Side-chain changes in a nanobody designed against EutS

A phenylalanine on a loop of EutS, a bacterial microcompartment shell protein from Escherichia coli, was the landmark of this binding site. The starting nanobody surrounded it with framework and CDR2 side chains, while CDR3 reached across a neighboring strand and helix. All structures and effects on binding were computed, and none was tested experimentally.

Target sequence: MDKERIIQEFVPGKQVTLAHLIAHPGEELAKKIGVPDAGAIGIMTLTPGETAMIAGDLALKAADVHIGFLDRFSGALVIYGSVGAVEEALSQTVSGLGRLLNYTLCEMTKS

Starting nanobody: QVQLQESGGGLVQAGGSLRLSCAASGRIFSNNSNGWYRQAPGKEREFVATINILGIINYADSVKGRFTISRDNAKNTVYLQMNSLKPEDTAVYYCAAEHIYEDSDTNELRYEEYWGQGTQVTVSS

Co-folded model of the target and the binder:
């Protein structure tokens, strides 16, 4: 079933608005996302929101990571895996969006 | 395998309020996005509101300021508080859940959606 989209969207431009790596997330955060024992969590937000699907696909192909959460309405993507894998997946995904789709990029941040 | 059941619909006069509930049972995914949609007679189904596990909320412009979506994870229930109702809000309201995940065999994204049977909201003038 394919839903028709009837909502006018504001599209300020194609961009990655957040790319952040959380190394060794605390137990409370990991439980809320459903990713216990993750070495790291990666978080991206993107506009337009549908880009989260593209970003999820790029991340899965870039490194050994898993989808923790993906929401095409808000443009949010959460991935998890080892610190190195998450860092590689975020880096490759941001780069790929810039190269393949001409997105405005942001710097990766870490905590 | 996820089952969604709406409740709280009914007949109300313009300016009134209703609170819809959507209870989830069966196989429940903690990483679902949840939403409300509505379909008026003779119209296509339209988006009303969504909420995700990060607490990010989106509303259709036609309901902003009047409707509030919320989620109680302990009860696996999503709510839609509808205030200042108008005759134009008359519709069947559907609860939905969306789960996007990777297929372990193909390493491809999979999309699953689950819908309730709908609850009628009628706003009389």
């Amino acid at each position: 079933m394919d839903k028709e989209r009837i909502i006018q969207e504001f599209v300020p431009g194609k961009q990655v608005t957040l790319a952040h790596l959380i190394a060794h997330p605390g137990e409370e955060l990991a439980k809320k996302i459903g990713v216990p024992d993750a070495g790291a969590i990666g978080i991206m937000t993107l506009t337009p929101g549908e880009t989260a699907m593209i970003a999820g696909d790029l991340a899965l192909k870039a490194a050994d990571v898993h989808i923790g959460f993906l929401d095409r309405f808000s443009g949010a993507l959460v991935i998890y895996g080892s610190v190195g894998a998450v860092e590689e997946a975020l880096s490759q995904t941001v780069s790929g969006l810039g190269r393949l789709l001409n997105y405005t990029l942001c710097e990766m941040t870490k905590s | 395998q996820v089952q969604l059941q709406e409740s709280g619909g009914g007949l109300v006069q313009a300016g009134g309020s209703l609170r819809l509930s959507c209870a989830a049972s069966g196989r429940i995914f903690s990483n679902n996005s949840n939403g409300w949609y509505r379909q008026a007679p003779g119209k296509e189904r339209e988006f009303v509101a969504t909420i995700n596990i990060l607490g990010i909320i989106n509303y259709a412009d036609s309901v902003k300021g009047r409707f509030t979506i919320s989620r109680d994870n302990a009860k696996n229930t999503v709510y839609l508080q509808m205030n200042s109702l108008k005759p134009e809000d008359t519709a069947v309201y559907y609860c939905a859940a969306e789960h996007i995940y990777e297929d372990s065999d193909t390493n491809e994204l999979r999309y699953e959606e689950y819908w309730g049977q709908g609850t009628q909201v009628t706003v009389s003038s």

Residues are numbered sequentially along each chain, not by an antibody scheme. The phenylalanine, target F73, lay against binder Y37, F47 and T50. Nearby, target D71 accepted hydrogen bonds from binder S33 and N52, and target R72 formed a salt bridge with binder E98. Each candidate was made from the working design, the best found up to that point, and compared with it. All changes were in the binder.

For the S30L variant, predicted affinity held about steady. This CDR1 serine had no stable contact with the target, and leucine only grazed target K32, leaving it little surface to bury. The starting sequence remained the working design.

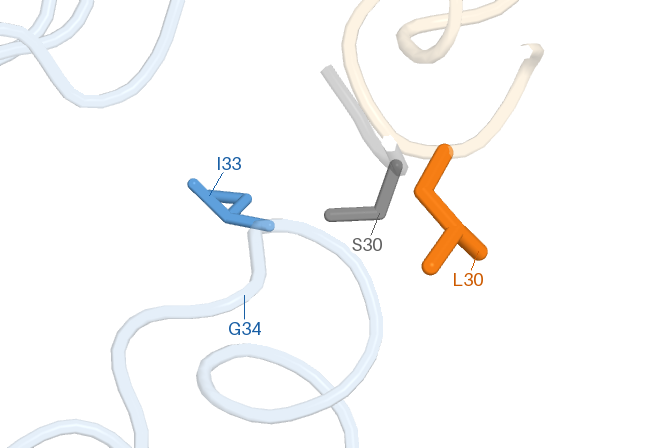
S30L near target I33 and G34, with the old side chain gray, the new one orange and target residues blue. These views use one predicted model apiece and draw its polar contacts as dashes; the text goes by what most predictions agree on, which may be fewer bonds.

E102D and N107R came together in CDR3, and predicted binding improved greatly. The shorter aspartate kept the glutamate's hydrogen bonds to target H66 and the I67 backbone, and added packing against I67. Binder N107 had only brushed target L60, whereas arginine hydrogen-bonded to the backbone of target L60, A63 and V65 and formed a salt bridge with D64. Arginine's broad, positive tip suits the carbonyl oxygens exposed where a helix ends, although this candidate could not divide the credit between the changes. Both were carried forward.

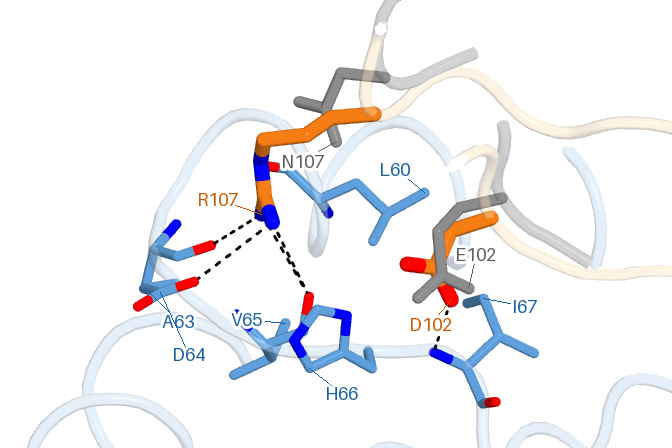
E102D and N107R with target L60, A63, D64, V65, H66 and I67.

With S33H and N52T, the binder's modeled hold loosened. Histidine kept the serine's hydrogen bond to target D71 and added others to the L70 and R72 backbone. Threonine, in CDR2, still bonded to target D71 but gave up the asparagine's contacts with F69 and S74. Binder T50, L54 and I56 also lost packing, which may have outweighed the new bonds. Neither change was kept.

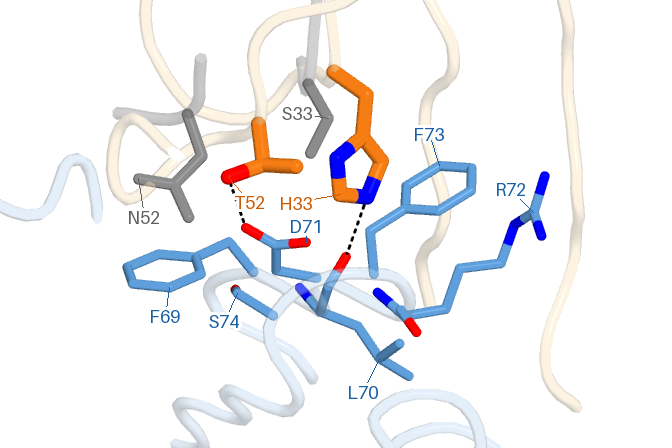
S33H and N52T beside the target stretch from F69 to S74.

For the candidate carrying E98T and D102Q, predicted affinity declined sharply. The pair removed two acidic side chains, one paired with target R72 and the other bonded to target H66 and I67. The nanobody could no longer be placed reliably, so no new contacts could be interpreted, and the pair was dropped.

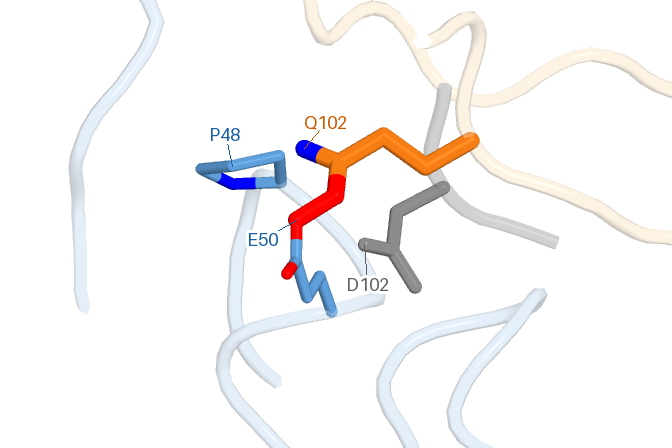
D102Q with target P48 and E50, the old binder laid onto the new pose.

After S33D and I56S, computed binding deteriorated. Aspartate replaced a hydrogen bond to target D71 with a negative charge beside that acid, a likely source of repulsion. Serine at binder position 56 kept little of the isoleucine's packing against target S74, and binder N52 lost its bond to the same residue. Either change could have contributed, and both were discarded.

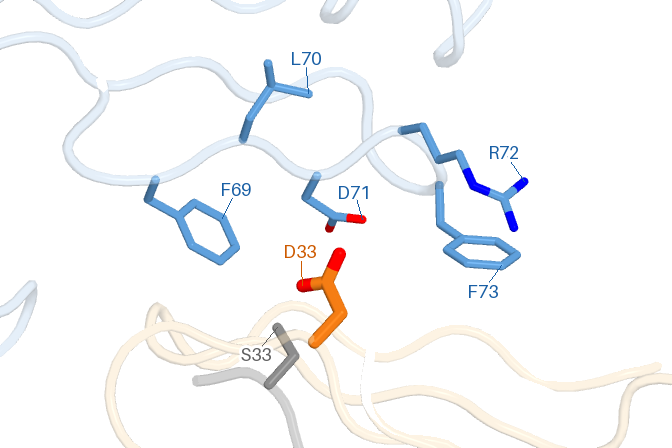
S33D with target F69, L70, D71, R72 and F73.

With R107F, the predicted hold on the target weakened. Phenylalanine could supply neither the backbone hydrogen bonds nor the salt bridge to target D64, and it only skimmed L60. This single change suggested that the arginine's polar network mattered in its own right, and R107 stayed.

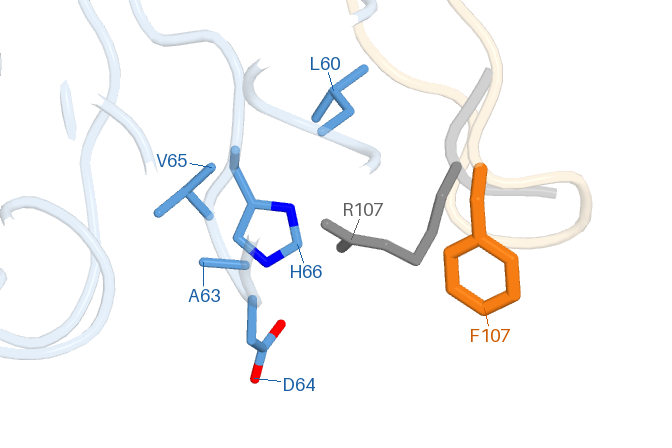
R107F with target L60, A63, D64, V65 and H66.

For the S33T and G55D variant, predicted affinity improved. Threonine traded the serine's hydrogen bond for packing against target D71 and F73, plausibly helped by its extra methyl group. Aspartate replaced a CDR2 glycine that had no lasting contact and brought a complementary charge near target K32, though the two hardly met in this model. Their contributions were not separated, and both entered the working design.

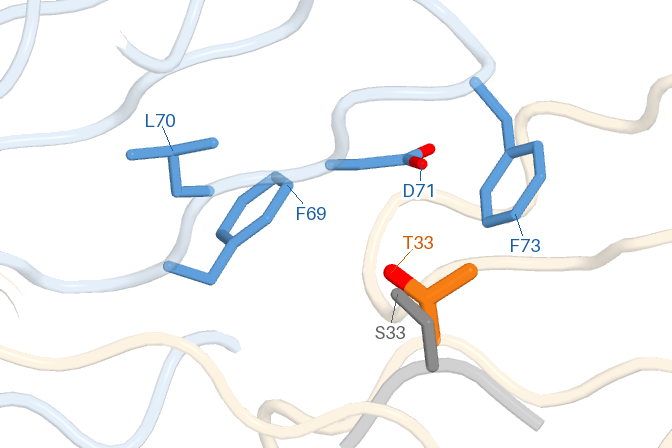
S33T with target F69, L70, D71 and F73.

L109V left computed binding essentially unchanged. The CDR3 leucine had covered target M53, D57, L60, I67 and L70, while the smaller valine reached only M53, G56 and D57. Gains elsewhere, including a hydrogen bond from binder Y111 to target R72, may have compensated. Leucine was retained.

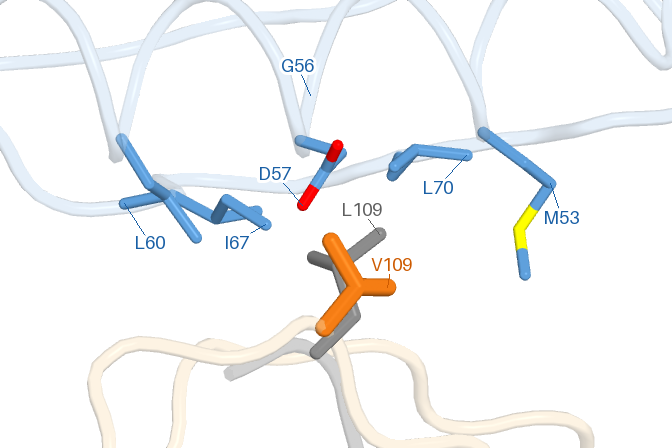
L109V with target M53, G56, D57, L60, I67 and L70.

With T33H, the modeled hold loosened greatly. Histidine packed against target D71 and F73 as threonine had, and even added a hydrogen bond to D71, so its own contacts did not explain the loss. Around it, however, binder F47 left target F73, and binder N32 took over N31's contacts with target G68 and F69. Both candidates with histidine here disturbed their neighbors, suggesting that the ring was too bulky. Threonine stayed.

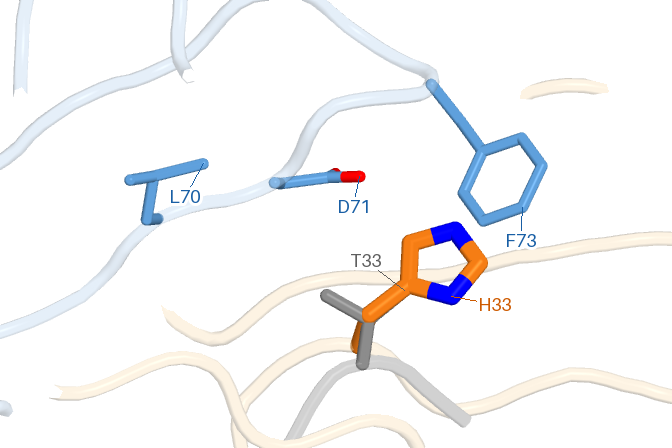
T33H with target L70, D71 and F73.

For N58V, predicted affinity rose. The CDR2 asparagine had made only glancing contact with target F73 and S74, whereas valine packed against both. No other contacts changed, so a compact nonpolar group probably made a better neighbor for the aromatic ring. V58 joined the working design.

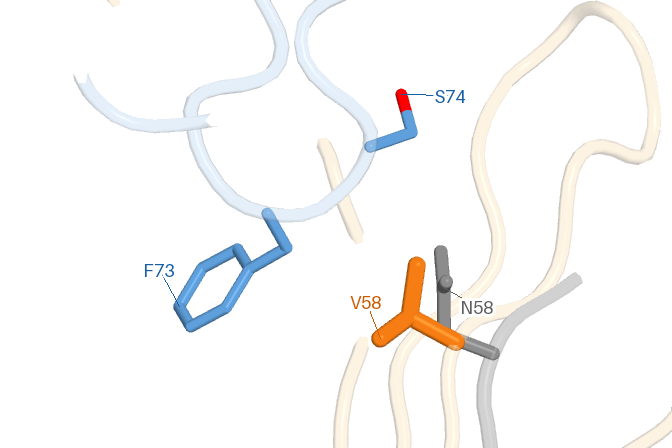
N58V with target F73 and S74.

After N31K, computed binding stayed about level. The CDR1 asparagine had bonded to the backbone of target G68 and rested against F69. Lysine instead packed against target G34 and bonded to its backbone, apparently an even exchange. The working design kept N31.

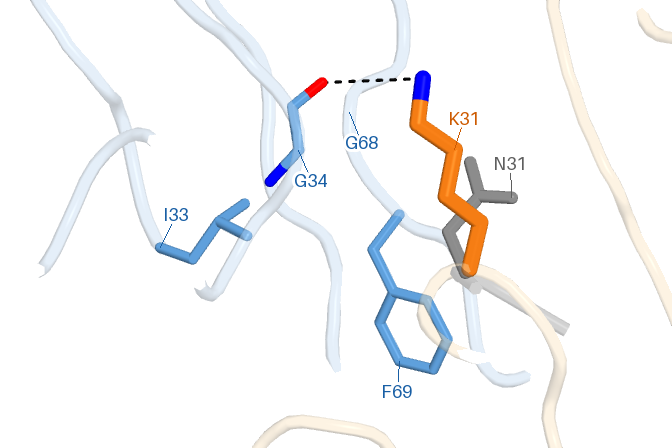
N31K with target I33, G34, G68 and F69.

With D102N, the predicted hold was much the same. Asparagine closely matches aspartate in shape, and it reproduced the packing against target L60, H66 and I67 and the hydrogen bonds to the latter two. Size and hydrogen bonding therefore seemed more important here than negative charge. D102 remained in the binder.

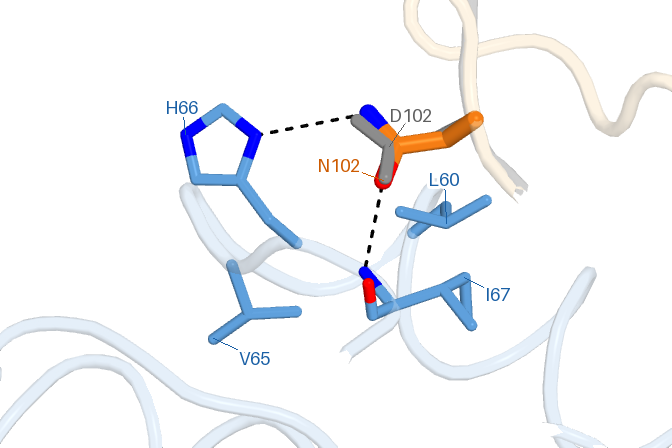
D102N with target L60, V65, H66 and I67.

For the R107L variant, predicted affinity declined. Leucine lost the arginine's bonds to the target backbone and D64, and made only faint contact with target L60 and H66. Like phenylalanine, it offered a nonpolar surface to a spot that appeared to need hydrogen-bond donors. It was not adopted.

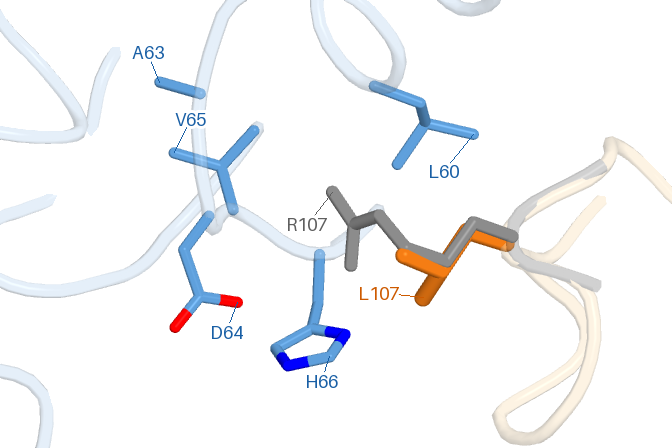
R107L with target L60, A63, D64, V65 and H66.

When V58M was combined with D102M, computed binding deteriorated markedly. Binder M58 still packed against target F73 and S74, but M102 kept only the contact with target L60 and lost the hydrogen bonds to H66 and I67. That loss offered a likely explanation, although extra bulk at position 58 could also have contributed. The pair was set aside.

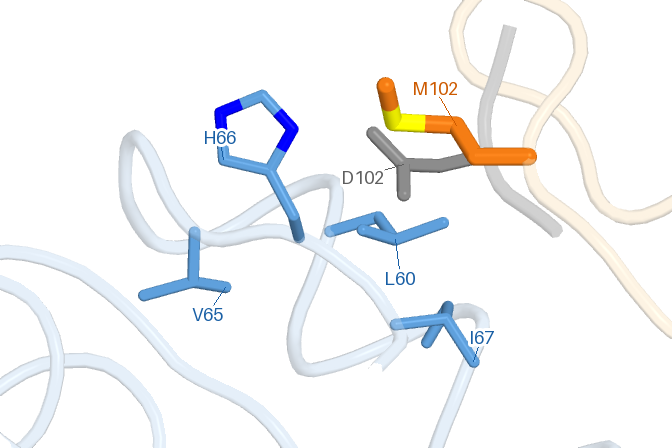
D102M with target L60, V65, H66 and I67.

With L54F and D102W, the modeled hold became far looser. The CDR2 leucine had only grazed target I33, and phenylalanine found new packing against target L29, F69 and V78. Tryptophan, however, forfeited the aspartate's bonds to target H66 and I67, and binder R107 lost its bond to the target L60 backbone. The added nonpolar contact apparently could not repay those losses. L54F was not assessed alone, and neither change was kept.

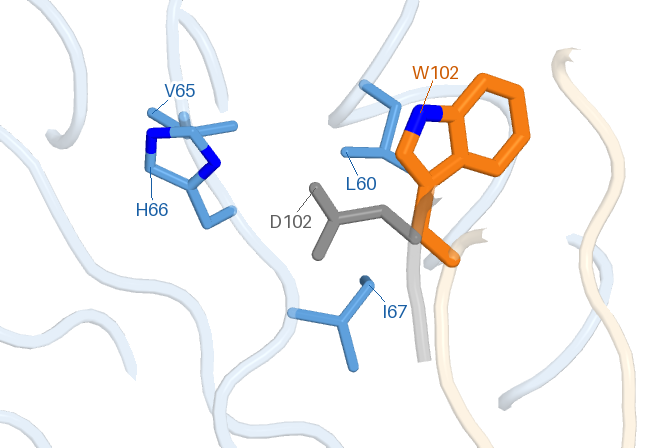
D102W with target L60, V65, H66 and I67.

For the I53P variant, predicted affinity improved. Proline lay against target I33 and F69 just as isoleucine had, so the contacts did not account for the gain. Its ring restricts the backbone and may have favored a suitable CDR2 shape. P53 was carried forward.

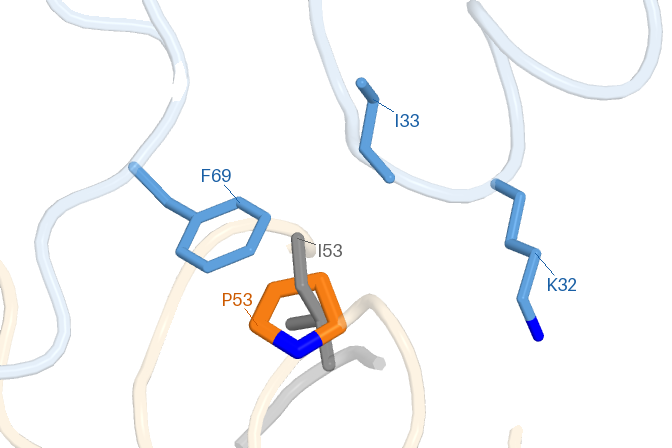
I53P with target K32, I33 and F69.

After D55Y and V58S, computed binding slipped slightly. By now binder D55 formed a salt bridge with target K32, which tyrosine replaced with packing. Serine scarcely reached target F73 and S74, where valine had sat closely. Either loss might explain the small decline, and the pair was left out.

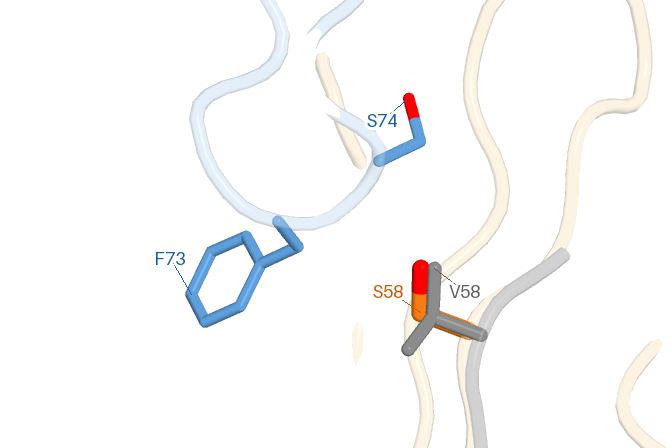
V58S with target F73 and S74.

The best design overall carried S33T, I53P, G55D, N58V, E102D and N107R. It was predicted to bind far better than the starting nanobody, and its interface was modeled with confidence.

Final nanobody: QVQLQESGGGLVQAGGSLRLSCAASGRIFSNNTNGWYRQAPGKEREFVATINPLDIIVYADSVKGRFTISRDNAKNTVYLQMNSLKPEDTAVYYCAAEHIYDDSDTRELRYEEYWGQGTQVTVSS

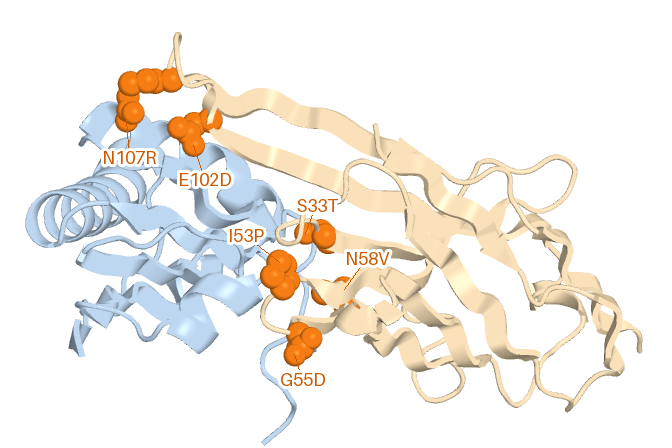
The final complex, with the target pale blue, the binder pale orange and side chains that differ from the start as orange spheres.

Around target F73, the predictions favored a close-fitting wall of binder Y37, F47 and T50, completed by compact side chains such as T33 and V58. Beside it, binder P53 and L54 covered the nonpolar target residues I33 and F69. The target's charged groups had polar partners, with binder N52 at D71, D55 at K32 and E98 at R72, though none of these was changed alone.

In CDR3, the predictions favored a short hydrogen-bonding residue at position 102, aspartate or asparagine, facing target H66 and I67, and an arginine at 107 to engage target D64 and the surrounding backbone. Binder position 109 accepted leucine or valine, and positions 30 and 31 tolerated the changes tried. The models argued against histidine at binder position 33 and nonpolar residues at 107 and, on the evidence of paired changes only, against an acid at 33 or a large hydrophobic side chain at 102.